Mutating a nanobody against an Ig-like domain-containing protein from Entelegynae

The target, an Ig-like domain-containing protein: MPFSVRPVIEPFHLPPSVQMGQRLSITCTVVKGDPPISLRWLRDERDLPKDGDVRIHNLADYSSTLLFDPVKPEHRANYTCVASNEAGSERHSAAMVIHGMHTTTT

The starting nanobody binder, numbered sequentially along its chain: QVQLAESGGGLVQPGGSLRLSCSASGGNIFLYRMGWYRQAPGKQRELVASIEAGGSDDTNYADSVKGRFTISRDNVEKRVYLEMNNLKPEDTAVYYCNADDQTDDYWGQGTQVTVSS

All structures and effects on binding were computed, not measured.

In trial 1, Phe30→Ile/Asp105→Phe received a favorable binding prediction and became the working design. In the binder's CDR1 loop, Ile30 still lay against target Pro36 but exchanged target Ser84 and Asn85 for Glu86. In CDR3, Phe105 replaced a salt bridge to target Lys50 with packing. Binder Gly55 gained a backbone hydrogen bond with target Asn85, perhaps offsetting lost salt bridges from binder Glu52 and Asp100 to target Arg40 and Lys50, respectively.

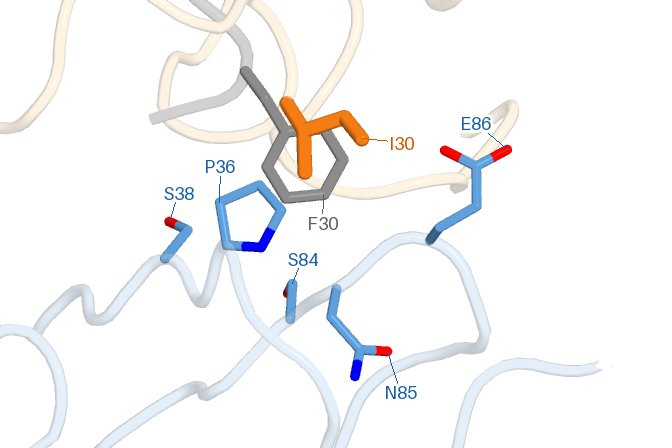
Phe30→Ile, with the old side chain gray, the new one orange, and target Pro36, Ser84, Asn85 and Glu86 blue. Each close-up shows one of several predicted models, with close polar atoms joined by dashes; the discussion ignores those that don't recur across predictions.

In trial 2, Arg33→Leu/Phe105→Trp was likely a large setback and was dropped. Binder Arg33 had formed a salt bridge with target Asp47 and rested against target Arg40 despite their like charges. Leucine cannot supply that bridge, but the variant could not be placed reliably, leaving each mutation's share unknown.

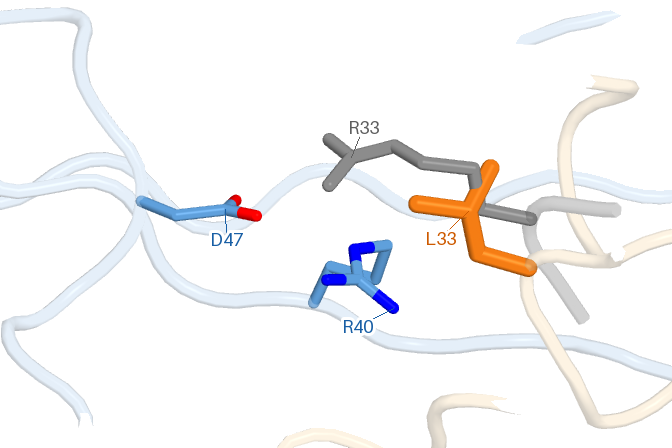
Arg33→Leu with target Arg40 and Asp47.

With Arg33→Asn/Asp100→Tyr in trial 3, the binder was predicted to bind far more loosely. Both mutations removed charges that had paired with the target, Arg33 with target Asp47 and Asp100 with target Arg40. Those losses plausibly mattered, although no dependable complex emerged, and the variant was discarded.

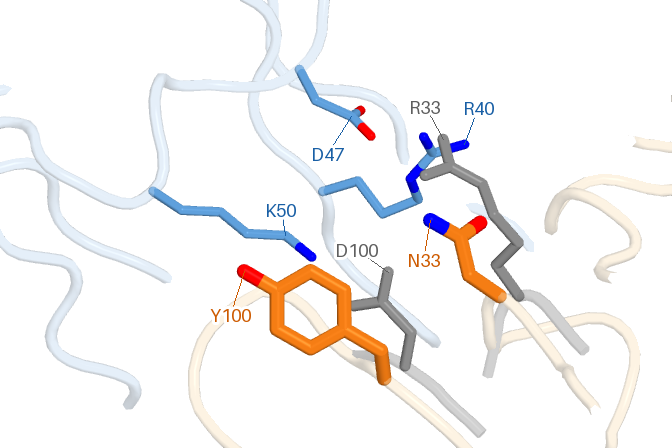
Arg33→Asn/Asp100→Tyr with target Arg40, Asp47 and Lys50.

For Asp101→Ser/Asp104→Glu in trial 4, the computed verdict was favorable, and both were kept. Binder residue 101 only grazed target Arg40 before and after, and residue 104 had no lasting contact. Binder Asp100, however, regained its salt bridge to target Lys50 as binder Phe105 left that lysine, suggesting an indirect benefit through the arrangement of CDR3.

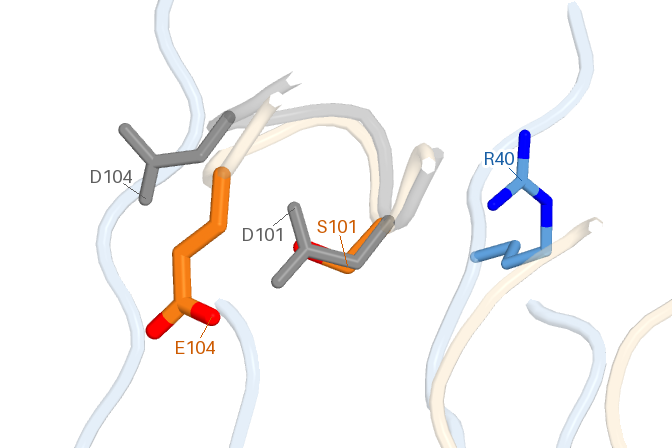
Asp101→Ser/Asp104→Glu with target Arg40.

In trial 5, Ile30→Phe/Ala53→Pro was likely a setback and was not kept. Phenylalanine met the same target residues as isoleucine: Pro36, Asn85 and Glu86. In CDR2, proline pressed against target Ser38 and Arg40, which alanine had only brushed. These contacts did not explain the decline.

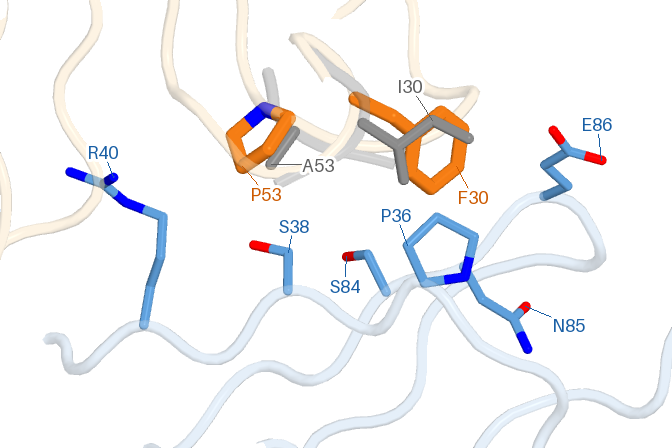
Ile30→Phe/Ala53→Pro with target Pro36, Ser38, Arg40, Asn85 and Glu86.

Once Asn28→Ser/Gln102→Ser was introduced in trial 6, expected binding was much weaker, and the working design stood. Binder Asn28 had touched target Pro36, while Gln102 had lain against target Arg40 and Ile56 and hydrogen-bonded to the backbone of target Trp41. Serine may have been too short to replace them, but the variant's placement was uncertain.

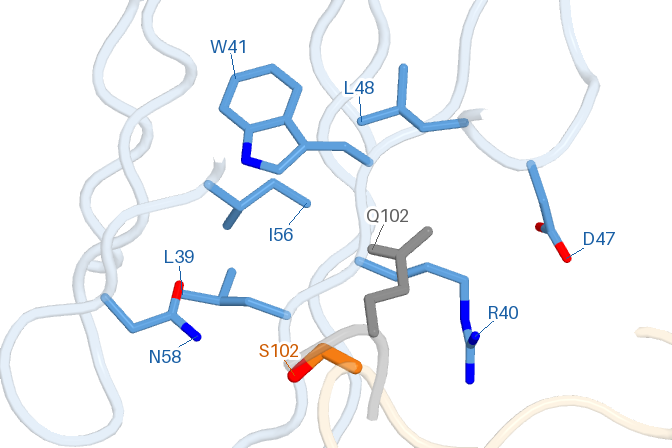
Gln102→Ser with target Arg40, Trp41 and Ile56.

For Ile30→Gly/Gly54→Leu in trial 7, the prediction was unfavorable, and neither was retained. Lacking a side chain, Gly30 gave up the packing against target Pro36, Asn85 and Glu86. Binder Leu54 reached the latter two, where glycine had offered little, but this apparently did not compensate.

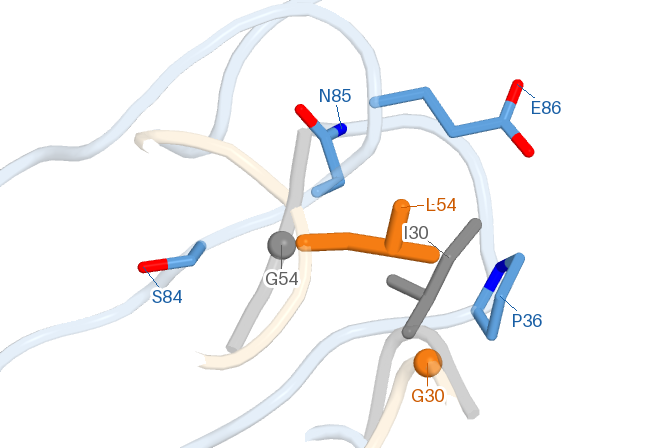
Ile30→Gly/Gly54→Leu with target Pro36, Ser84, Asn85 and Glu86.

In trial 8, Leu31→Asn/Gly54→Thr was likely a major setback and was rejected. Binder residue 31 moved from nonpolar target Pro36 and Ile37 to Ser38, while Thr54, like glycine, only skimmed target Ser84 and Asn85. Binder Asn28 also lost its packing and Gly55 its hydrogen bond, suggesting a disturbance of both loops.

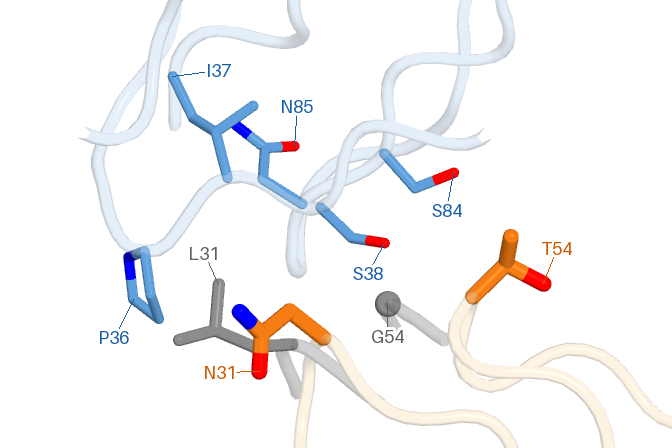
Leu31→Asn/Gly54→Thr with target Pro36, Ile37, Ser38, Ser84 and Asn85.

With Ile30→Asn/Arg33→Gln in trial 9, modelled binding became far looser, and the pair was dropped. Polar Asn30 kept only a faint contact with target Pro36. Gln33 still lay against target Arg40 but had no salt bridge to target Asp47. Removing the repulsion between the arginines apparently could not make up for these losses.

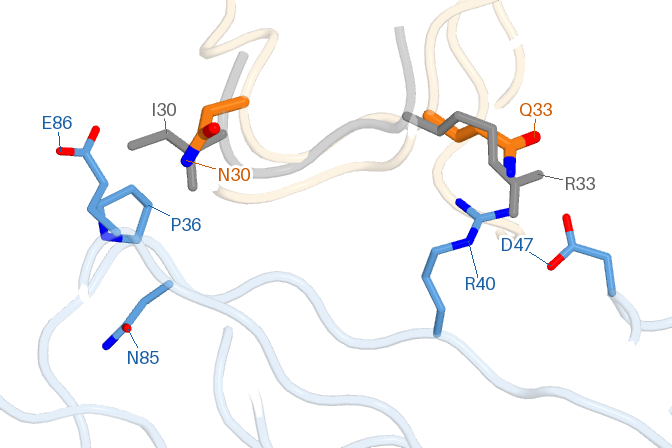
Ile30→Asn/Arg33→Gln with target Pro36, Arg40, Asp47, Asn85 and Glu86.

For Ala53→Pro/Glu104→Asp in trial 10, the computed verdict was neutral, leaving the working design unchanged. Proline again settled against target Ser38 and Arg40, and neither acid at binder position 104 engaged the target steadily. Unless opposing effects cancelled, the added packing was worth little here.

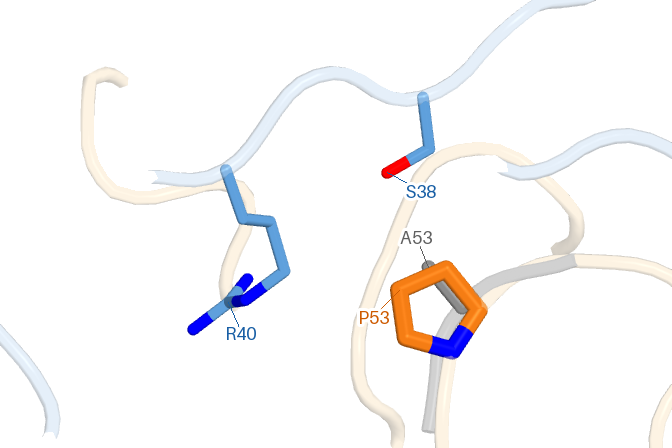
Ala53→Pro with target Ser38 and Arg40.

In trial 11, Asp100→Glu/Ser101→Asp was likely a severe setback and was discarded. Binder Asp100 had formed salt bridges with target Arg40 and Lys50, and its backbone had hydrogen-bonded to that arginine. Glutamate's extra length, or the restored charge beside it, may have upset this geometry, but there was no trustworthy model to distinguish them.

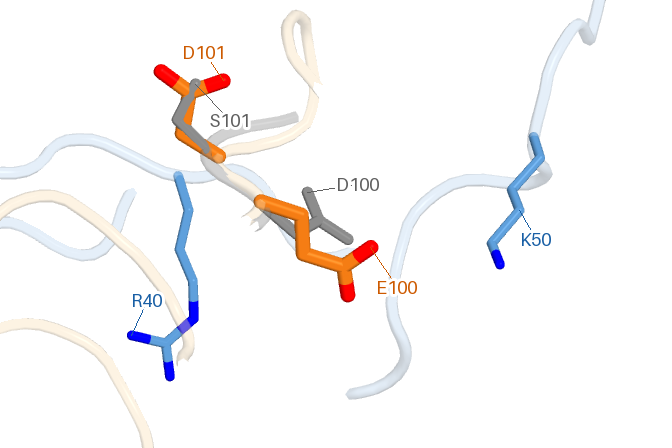
Asp100→Glu/Ser101→Asp with target Arg40 and Lys50.

Once Leu31→Trp/Arg33→Gln was made in trial 12, the binder was expected to hold much more weakly, and neither mutation was kept. A bulky ring replaced the leucine beside target Pro36 and Ile37, and the charge facing target Asp47 disappeared again. Either could explain why no convincing complex was found.

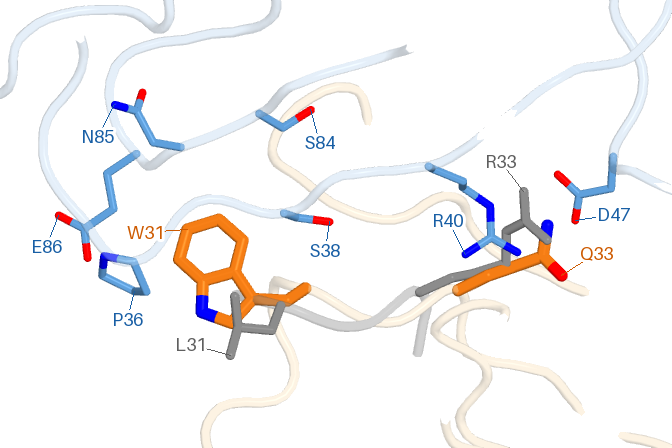
Leu31→Trp/Arg33→Gln with target Pro36, Ser38, Arg40 and Asp47.

For Ile30→Val/Ala53→Pro in trial 13, the binding prediction was favorable, and both entered the working design. Valine kept isoleucine's packing against target Pro36 and Glu86, though not Asn85, and proline again met target Ser38 and Arg40. Binder Asn75, in the framework, now reached target Glu86. This variant differed from that of trial 5 only at position 30, so valine was preferred over phenylalanine there, possibly because it let the surrounding binder surface approach more closely.

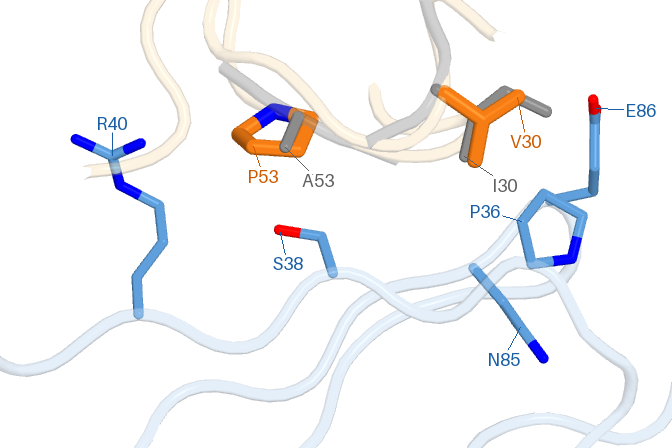
Ile30→Val/Ala53→Pro with target Pro36, Ser38, Arg40, Asn85 and Glu86.

In trial 14, Asn28→Ser/Val30→Phe was likely a large step backward and was rejected. Ser28 lost contact with target Pro36. Phe30 added packing against target Asn85, yet binder Gly55 lost its hydrogen bond to that residue, and binder Asn75 lost both packing and a hydrogen bond with target Glu86. The ring's added contact seemingly counted for less than the losses around it.

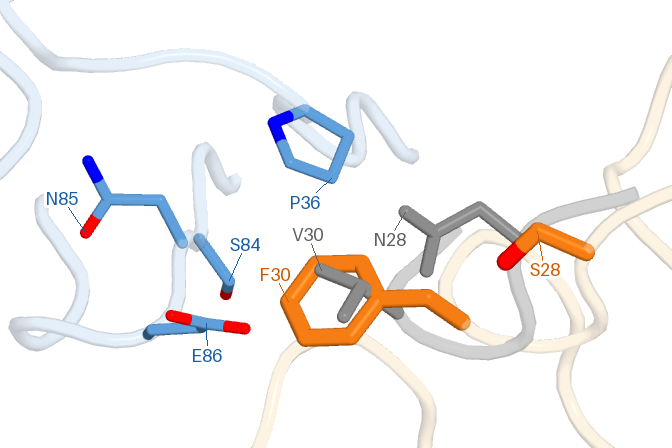
Asn28→Ser/Val30→Phe with target Pro36, Ser84, Asn85 and Glu86.

With Leu31→Phe/Asp100→Tyr in trial 15, predicted binding was far weaker, and the working design stood. Tyrosine removed the charge paired with target Arg40 and Lys50, and phenylalanine may have crowded target Pro36 and Ile37. The new contacts were unknown because the variant had no reliable placement.

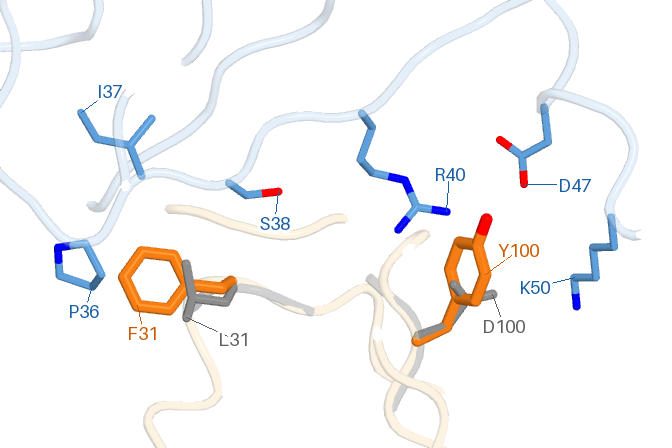
Leu31→Phe/Asp100→Tyr laid onto the earlier design's pose, with target Pro36, Ile37, Arg40 and Lys50.

For Gly55→Ile/Ser101→Gly in trial 16, the computed verdict was unfavorable, and both were dropped. Ile55 preserved the backbone hydrogen bond with target Asn85 and added packing against target Glu86. Gly101 still grazed target Arg40, but binder Asp100 lost its bridge to target Lys50, perhaps because glycine loosened CDR3.

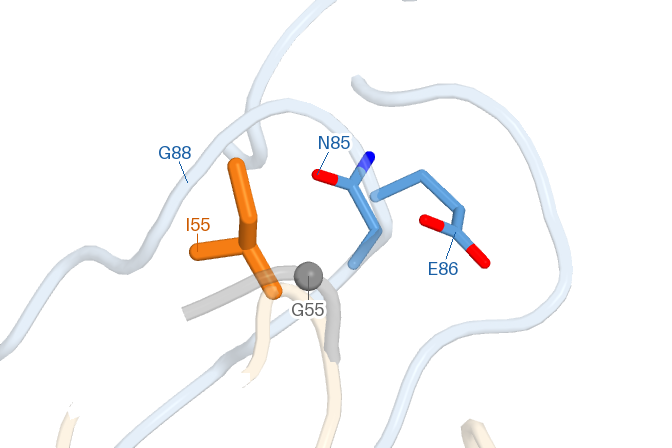
Gly55→Ile with target Asn85, Glu86 and Gly88.

In trial 17, Val30→Tyr/Leu31→Ala was likely a major setback and was not kept. Both original side chains had rested on target Pro36, with valine also meeting target Glu86 and leucine target Ile37. Enlarging one while shortening the other may have spoiled that fit, although the model was too uncertain to show how.

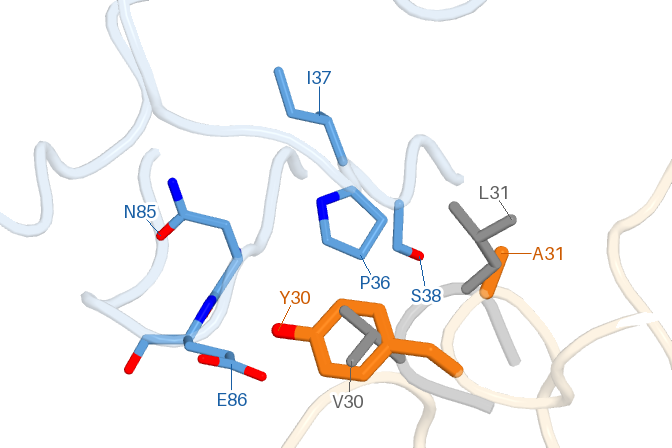
Val30→Tyr/Leu31→Ala with target Pro36, Ile37, Ser38, Asn85 and Glu86.

The best design came from trial 13 and carried Phe30→Val/Ala53→Pro/Asp101→Ser/Asp104→Glu/Asp105→Phe relative to the start. It was predicted to bind far better than the starting nanobody, and its interface was modelled with confidence.

Its sequence: QVQLAESGGGLVQPGGSLRLSCSASGGNIVLYRMGWYRQAPGKQRELVASIEPGGSDDTNYADSVKGRFTISRDNVEKRVYLEMNNLKPEDTAVYYCNADSQTEFYWGQGTQVTVSS

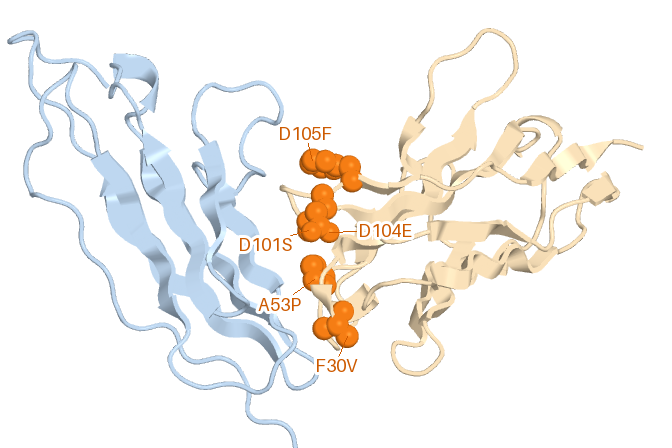
The final complex, with the target pale blue, the binder pale orange and the side chains that differ from the start as orange spheres.

The predictions favored a binder that covered target Pro36 and Ile37 with moderately sized aliphatic side chains: valine or isoleucine at position 30 and leucine at 31, with Asn28 alongside. At the target's charged patch they favored Arg33 opposite target Asp47 and Asp100 opposite target Arg40 and Lys50, with Ser101 next to it. Binder Gln102 reached the backbone of target Trp41 and, with binder Thr103, covered target Ile56, while binder Pro53 fitted against target Ser38 and Arg40. The target's Asn85 and Glu86 loop was held by the binder's Gly55 backbone and Asn75 side chain.

The changes to avoid were aromatic, polar or very small residues at binder positions 30 and 31, loss of charge at 33 or 100, a longer acid at 100, and shortening of Asn28 or Gln102. Because mutations came in pairs, most of these preferences were inferred rather than isolated. Overall, the predictions favored preserving the salt bridges and backbone hydrogen bonds over adding bulk for extra packing.